The target was a TonB C-terminal domain-containing protein from unclassified Elusimicrobiota: MGNRRILKRVSPVSPDWVATRSLDLTVTVRFQVLPDGRVKPGAVIQKTSGFPDIDTRAIKALSQWRFQPVEAKAGAAEVWGRVTFRFTS

The starting binder was a nanobody of 126 residues: QVQLVESGGGLVQAGGSLRLSCAASGRTSSLLSMGWFRQAPGKEREIVGAINLLDDSTYYADSVRGRVTISRDYAQNTVYLQMNSLKPEDTAVYYCAASPFELVDGFYSADSYDYWGQGTQVTVSS

Modelled complex:
């Protein structure tokens, strides 16, 4: 995981009410990267923002990321990563 | 609006040490990650090390592991790169980089950083 480059990253869209309420929110998501560089469905919220809408936006953005492909190997094809997204005004 | 300014580069003999500084200004309280990259002539920019600004954990590339240390000074909004046992292959322009919007553990591609300094030259003579 540490040597795989991020080829495409997508930032989540922050809803207007985060800025209107002057909030500063973070959400931490654990995810797996497939050998072809896609994010495997089923990412897990490790630390919630406290708002389901925010957590959903983070997962939606992460699902669009693409990582450098690697050769698939027996027993090591899928590796866990962790990302923290920040939503602020 | 974050500005990064590197300093501390120069000429040093092999086996020597050097400390680089990265002074951050602007909206620095929002930063999630800072990192050091380097680029030697004819090569792509590569990660040297990074610091997670939420918990101060650090990452170092294998090529420099055991020879560098990243630290920070909260009062001066400054991150340091201490380099020891320098080798001629460490000769490069060193860049400071920062990200306010996302922090990805274990992924230290240049594409993960939004703000960049202009760089400081480090030259290691044999």
């Amino acid at each position: 995981m540490g040597n795989r480059r991020i080829l495409k990253r997508v930032s989540p869209v922050s809803p207007d009410w985060v800025a209107t309420r002057s909030l500063d929110l973070t959400v931490t998501v654990r995810f797996q990267v497939l050998p072809d560089g896609r994010v495997k469905p089923g990412a897990v919220i490790q630390k919630t923002s406290g708002f389901p809408d925010i957590d959903t936006r983070a997962i939606k953005a992460l699902s669009q990321w693409r990582f450098q492909p690697v050769e698939a190997k027996a027993g090591a094809a899928e590796v866990w990563g962790r990302v923290t997204f920040r939503f602020t005004s | 609006q974050v500005q990064l300014v590197e300093s501390g580069g120069g000429l040093v003999q092999a086996g020597g040490s050097l400390r680089l500084s990265c002074a951050a200004s602007g909206r620095t309280s929002s930063l999630l990650s800072m990192g050091w990259f380097r680029q030697a002539p004819g090569k792509e920019r590569e990660i040297v090390g990074a610091i997670n600004l939420l918990d101060d954990s650090t990452y170092y590339a294998d090529s420099v592991r055991g020879r560098v240390t990243i630290s920070r000074d909260y009062a001066q909004n400054t991150v340091y790169l201490q380099m020891n046992s320098l080798k001629p292959e460490d000769t490069a322009v060193y860049y400071c980089a920062a990200s306010p919007f996302e922090l990805v553990d274990g992924f230290y591609s240049a594409d993960s950083y939004d703000y960049w300094g202009q760089g400081t030259q480090v030259t290691v003579s044999s």

The site took in the target's strand from W80 to R86, nearby F31, V33, W65, F67 and V79, and an arginine-rich N-terminal stretch including R4, R5, I6 and R9. The nanobody met it mainly through CDR3, with help from CDR1 and CDR2. Numbering is sequential along each chain, without an antibody scheme. Every structure and binding change here was computed rather than measured.

The first step was P100I+F101I+V104T, in CDR3. The old residues only grazed the target: P100 at R86, F101 at T84 and F85, and V104 at R82. The variant's predicted affinity increased, and it became the working design. Binder I101 now packed against target R9, W65, V83 and F85, T104 hydrogen-bonded to target R82, including backbone to backbone, and I100 stayed peripheral. Better hydrophobic packing and strand pairing probably helped, though no single mutation could be credited.

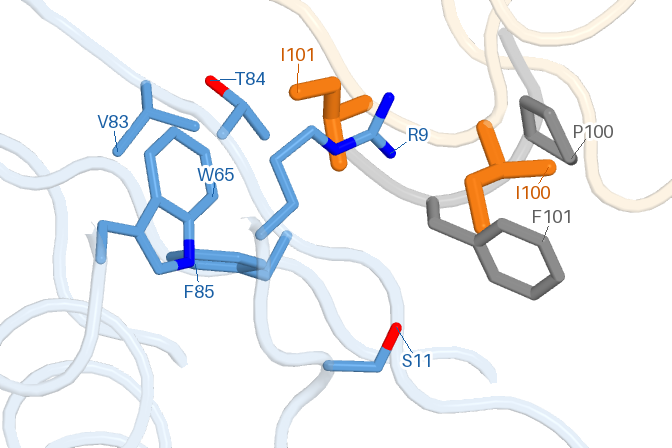
F101I and P100I near target R9, W65, V83 and F85, with the old binder laid onto the new pose, old side chains gray, new ones orange and target residues blue. The close-ups each come from a single predicted structure, whose polar contacts are dashed; the text follows the consensus of the predictions, so the two can differ.

Next came S30Y+G106S+D111Y. Binder S30 brushed target R86, G106 brushed the target's N-terminus, and D111 lay against target R5 and I6, forming a salt bridge with the arginine. The modeled complex suggested much looser binding than the working design's. Y30 reached target T88 and S89, and S106 paired with the backbone of target R4, but Y111 traded the salt bridge for a hydrogen bond. Losing that charge may have contributed.

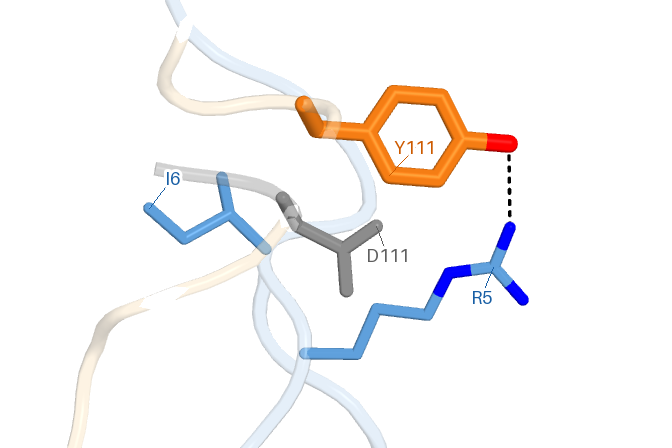
D111Y beside target R5 and I6.

L32D+Y113N changed a CDR1 leucine resting on target T84, F85 and R86, and a CDR3 tyrosine skimming target R9. In the prediction, the pair hurt binding badly. No reliable pose emerged, so the cost of putting a charge where leucine had packed was only a plausible explanation.

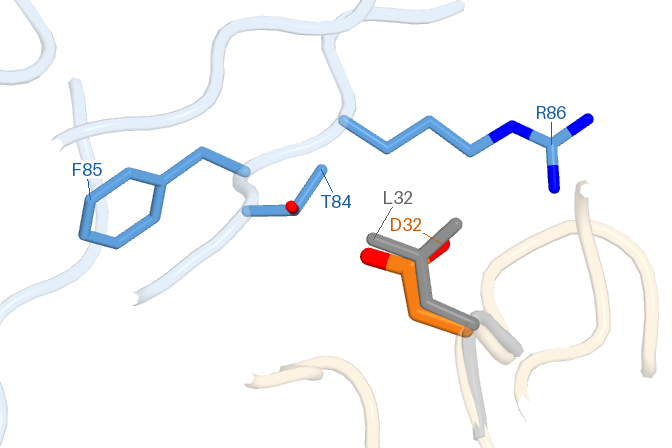
L32D laid onto the earlier pose, with target T84, F85 and R86.

F107V replaced a CDR3 ring nestled among target R4, F31, V33, F67, V79 and G81. Under this mutation, computed binding was worse. Of those partners, valine kept only F67 and G81, and was probably too small to span the hydrophobic patch.

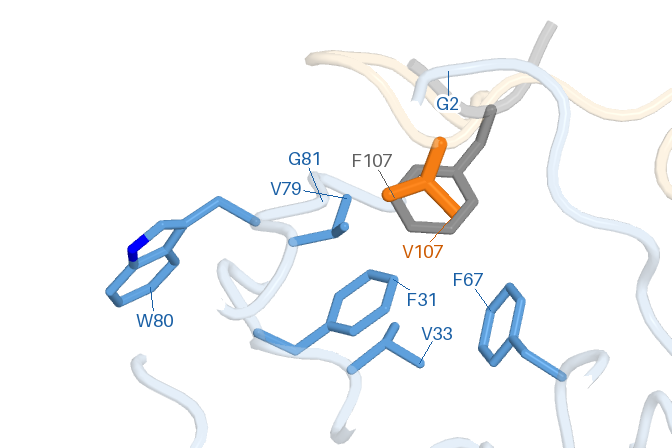
F107V among target F31, V33, F67, V79 and G81.

L32Y changed just the leucine lying on target T84, F85 and R86. The variant was predicted to underperform the working design by a wide margin. Tyrosine packed on target R82, V83 and T84 and hydrogen-bonded to T84, while binder I101 lost target F85 and binder L103 lost target W65. The larger ring apparently made its contacts at the expense of CDR3's.

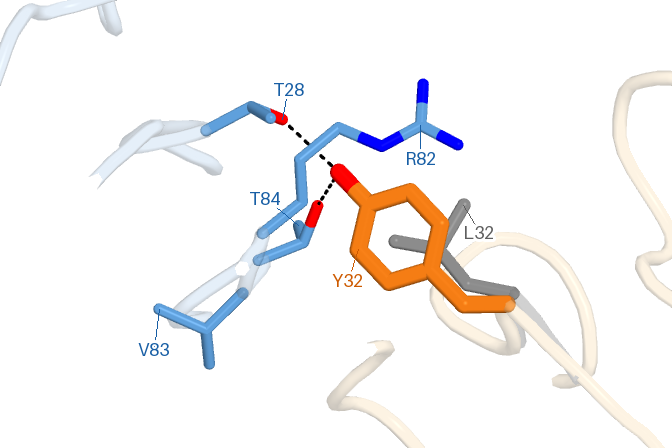
L32Y near target T28, R82, V83 and T84, with the old binder laid onto the new pose.

E102D shortened a CDR3 residue whose backbone paired with that of target T84. Predicted affinity increased greatly, and this became the working design. The pairing stayed, and binder T104 gained a hydrogen bond to the backbone of target R82, while binder F107 and S109 let go of target R4 and N3. The shorter acid may have seated the loop better along the strand, although the contacts hardly explained so large a gain.

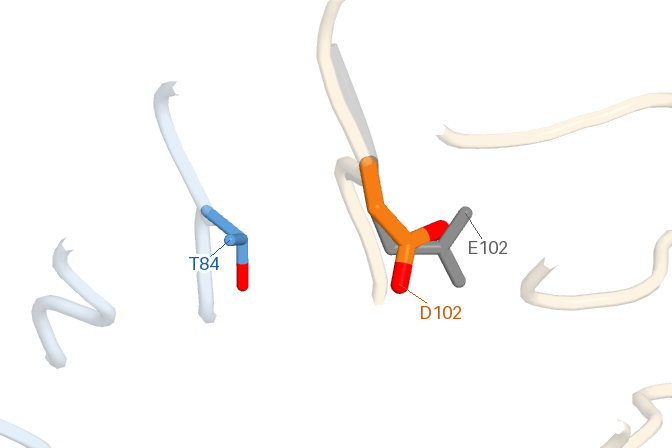
E102D beside target T84.

G106T added a side chain to a CDR3 glycine that lightly touched target M1, V79 and W80. The model suggested that this loosened binding considerably. Threonine packed on target V79 and bonded to the backbone of W80, but binder T104 lost its newly gained bond and binder D105 came away from target G81. A side chain branching so near the backbone may have distorted the loop.

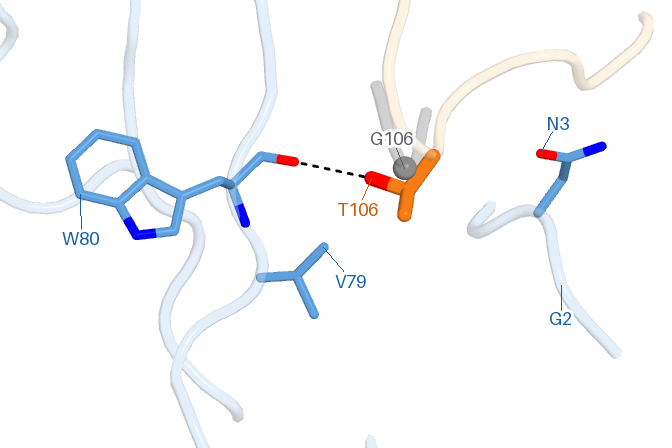
G106T with target G2, N3, V79 and W80.

N52S+S112A combined a CDR2 position that had no lasting target contact with a CDR3 serine whose backbone bonded to target R9. When evaluated computationally, the pair helped binding, and both mutations joined the working design. S52 still made no steady contact, and A112 kept the backbone bond. Binder L54 gained packing on target T84 and binder D111 a backbone bond to target R9, while binder L31 lost its bond to target R86. The benefit looked indirect and could have come from either mutation.

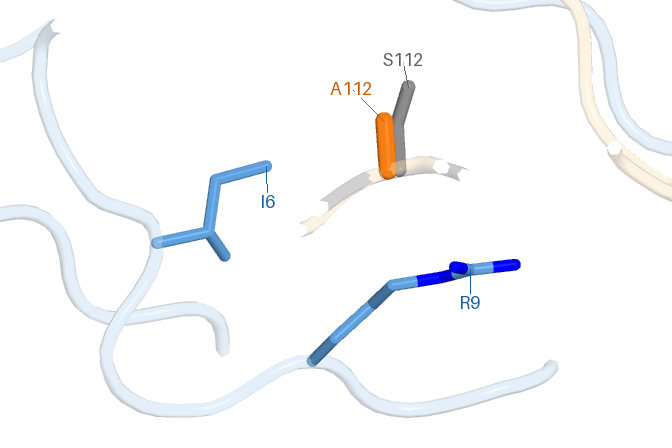
S112A near target I6 and R9.

In S30R+L32F+Y113E, the leucine had packed on target T84 and R86, while the serine and tyrosine had only brushed target R86 and R9, respectively. Under these mutations, predicted binding was far worse. F32 added target T26, R30 and E113 remained marginal, and binder D111 lost its backbone bond to target R9. The ring at 32 was a suspect, given the earlier tyrosine, but its effect was not isolated.

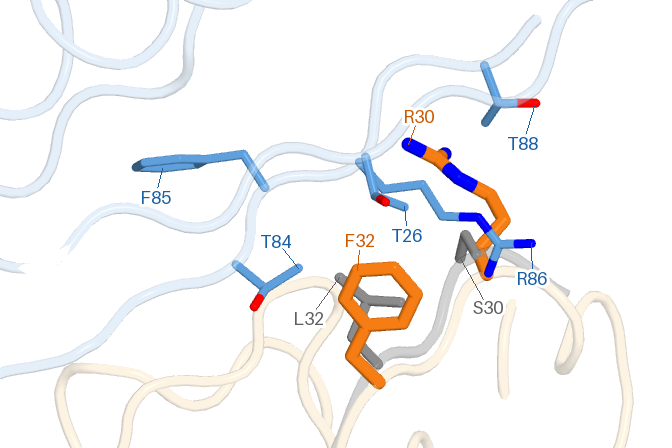
L32F and S30R near target T26, T84, R86 and T88.

A112D put an acid where alanine's backbone bonded to target R9. The variant's modeled binding fell far short of the working design's. Aspartate engaged target I6 instead, through packing and a bond to its backbone, and binder I101, L103 and S109 lost target F85, F31 and I6, respectively. The new attachment seemed to pull the loop out of place, so an acid was no automatic asset even near arginines.

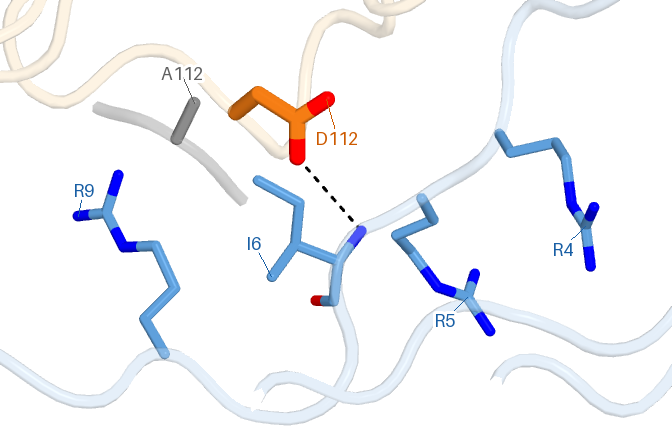
A112D with target R4, R5, I6 and R9.

D111F+A112E changed that alanine along with the aspartate that held target R5 by a salt bridge and target I6 and R9 by hydrogen bonds. Expected affinity decreased sharply. F111 packed on target R5, I6 and L7 but made none of those polar links, while E112 kept the backbone bond to target R9. Packing was probably a poor substitute here, though the acid at 112 may also have cost something.

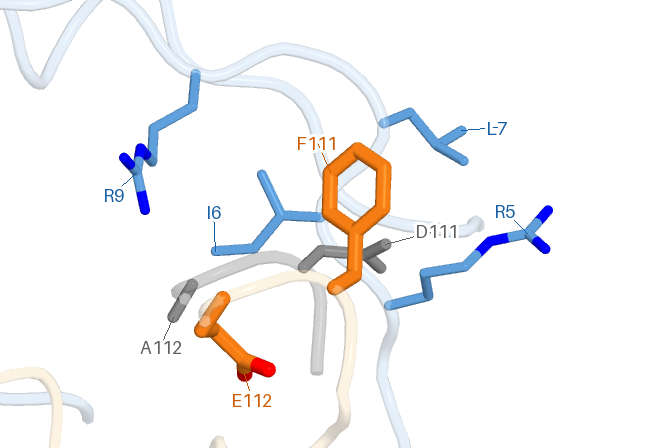
D111F and A112E beside target R5, I6, L7 and R9.

L31W enlarged a CDR1 residue that scarcely reached target R86. The modeled complex suggested essentially no change in binding, and the working design kept its leucine. Tryptophan was just as peripheral, which likely explained why its bulk mattered so little.

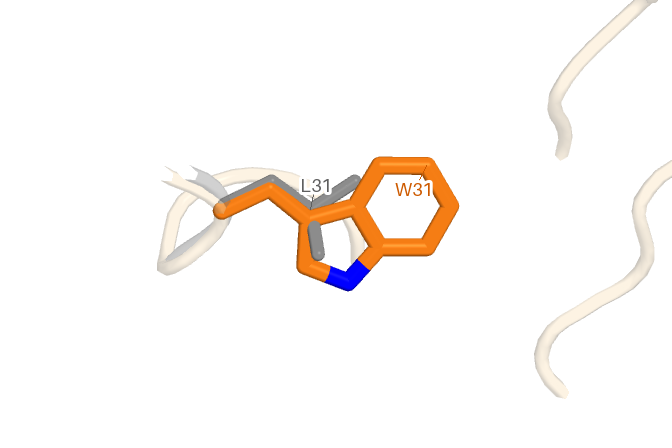
L31W, with no target residue close enough to be drawn.

L32E+L103P replaced the leucine on target T84 and R86, and a CDR3 leucine packed against target F31, W65 and V83. In the calculation, this hurt binding severely, and the binder could not be placed with confidence. Both mutations removed hydrophobic bulk, and proline could also have disturbed the backbone pairing on either side of it.

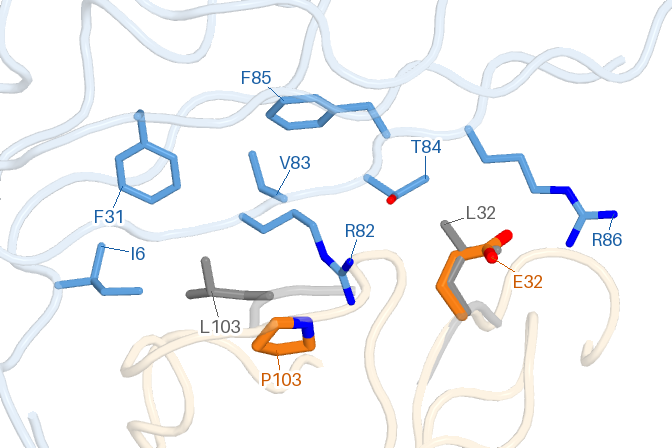
L32E and L103P laid onto the earlier pose, near target I6, F31 and R82 through R86.

L32Y+D111W+A112I added bulk both at the leucine on target T84 and R86 and at the CDR3 pair holding target R5, I6 and R9. Under this combination, binding was predicted to be much worse. There was no dependable pose from which to read contacts, but crowding and the missing acid at 111 were reasonable guesses.

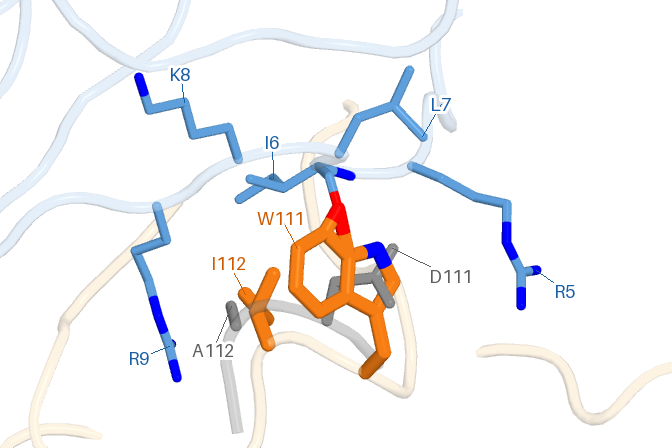
D111W and A112I with target R5 through R9.

I101D placed a charge where isoleucine packed on target R9, W65, V83 and F85. The variant's computed binding underperformed the working design's. Aspartate formed a salt bridge with target R9 and still touched F85, but lost W65 and V83. The charge pair apparently did not repay the lost hydrophobic packing.

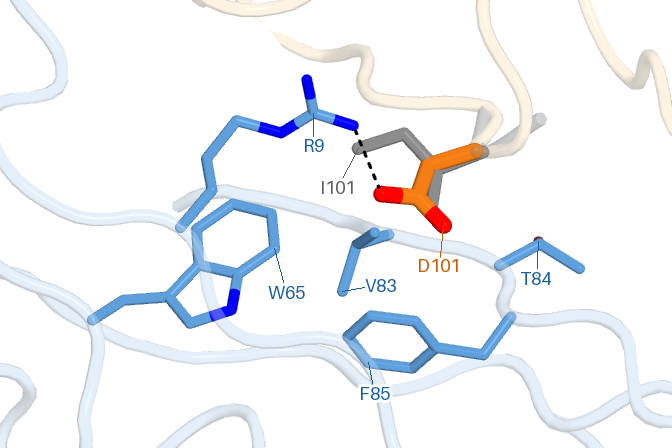
I101D among target R9, W65, V83 and F85.

I101R+A112Y changed the same well-packed isoleucine, together with the alanine bonded to target R9. Predicted affinity decreased steeply, and the model settled on no trustworthy pose. Arginine may have been repelled by target R9, or tyrosine may have been too large for its position.

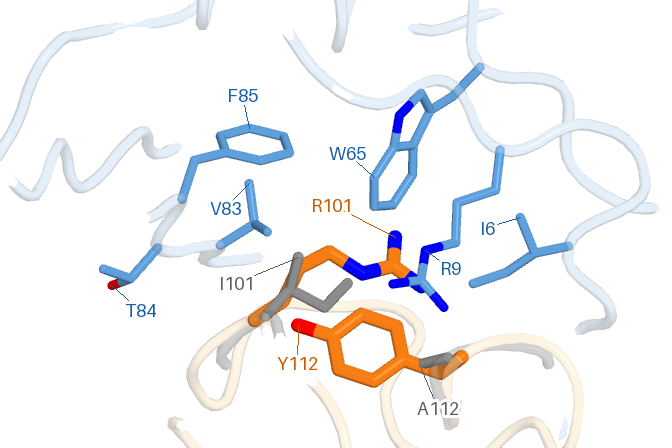
I101R and A112Y laid onto the earlier pose, near target I6, R9, W65 and F85.

L32M+D102N altered the leucine on target T84 and R86 and the aspartate paired with the backbone of target T84. The model suggested that binding was about unchanged, and the pair was not kept. Both new residues preserved those contacts. Flexible methionine seemed able to stand in for leucine, and asparagine hinted that length mattered more than charge at 102.

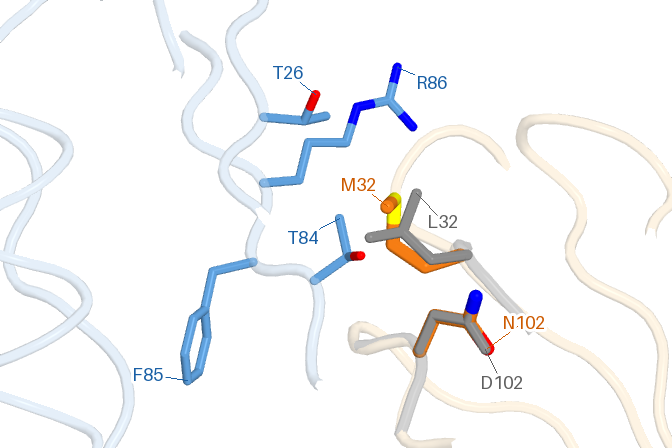
L32M and D102N with target T26, T84, F85 and R86.

G106E replaced the glycine hovering near target M1, G2, V79 and W80. By prediction, it neither helped nor hurt binding, so glycine stayed. Glutamate packed on target V79 and paired with the backbone of W80 without displacing other contacts. There was evidently room for a side chain, suggesting that threonine's trouble had been its shape.

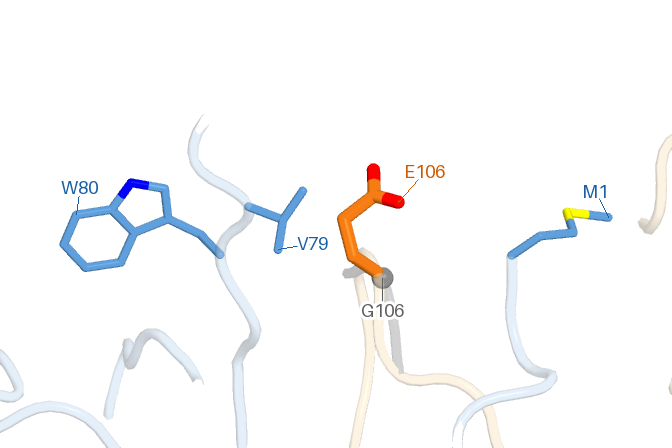
G106E beside target M1, V79 and W80.

T104A trimmed a threonine that bonded to target R82 through both backbone and side chain. Under this mutation, modeled binding was essentially unaffected, and threonine was retained. Alanine kept the backbone pairing, and binder G106 gained a backbone bond with target W80. The hydroxyl thus appeared dispensable, or its loss was offset by that new bond.

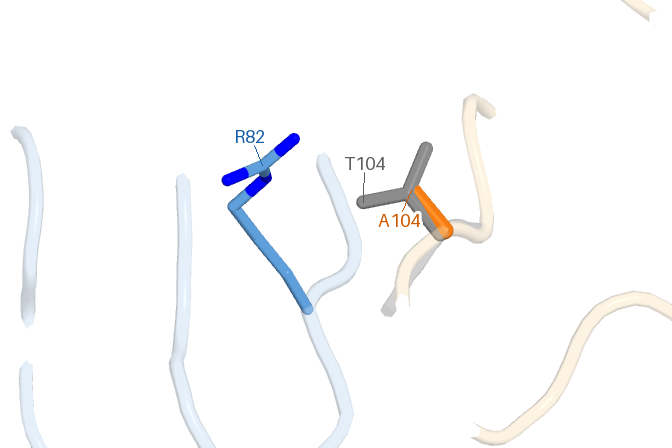
T104A beside target R82.

The best design overall carried N52S+P100I+F101I+E102D+V104T+S112A, and was predicted to bind far better than the start, with a confidently modeled interface. Its sequence was: QVQLVESGGGLVQAGGSLRLSCAASGRTSSLLSMGWFRQAPGKEREIVGAISLLDDSTYYADSVRGRVTISRDYAQNTVYLQMNSLKPEDTAVYYCAASIIDLTDGFYSADAYDYWGQGTQVTVSS

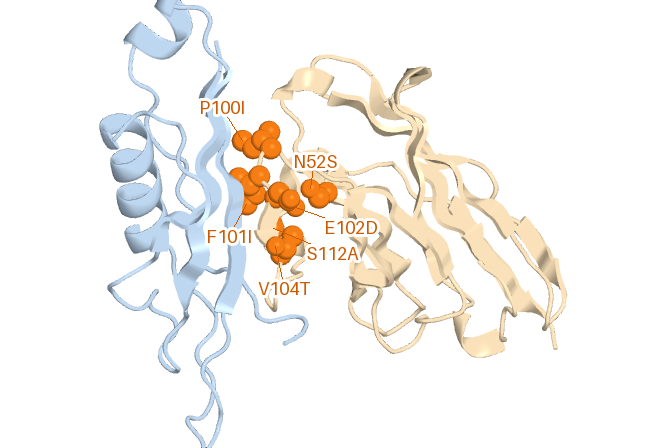
The whole final complex, with the target pale blue, the binder pale orange and side chains that differ from the start as orange spheres.

So what did this target want from a binder? The predictions favored a CDR3 whose backbone paired with target T84 and R82 through positions 102 and 104, with a short side chain such as aspartate at 102 and either threonine or alanine at 104. Around that pairing they favored hydrophobic packing: binder I101 on target W65, V83 and F85, binder L103 on target F31, W65 and V83, and the ring of binder F107 across target F31, V33, F67 and V79. In CDR1, position 32 suited a nonaromatic hydrophobic residue, leucine or probably methionine.

The target's arginines were met by acids, with binder D105, D111 and D114 facing target R82, R5 and R9, respectively, while a small neutral residue at binder 112 offered its backbone to target R9. The predictions went against aspartate at 101 or 112, tyrosine at 32, threonine at 106 and valine at 107. Less directly, since these came only in combinations, they also disfavored acids or phenylalanine at 32, proline at 103 and aromatics at 111. Above all, they favored keeping the strand pairing and its surrounding packing intact over adding a new contact at their expense.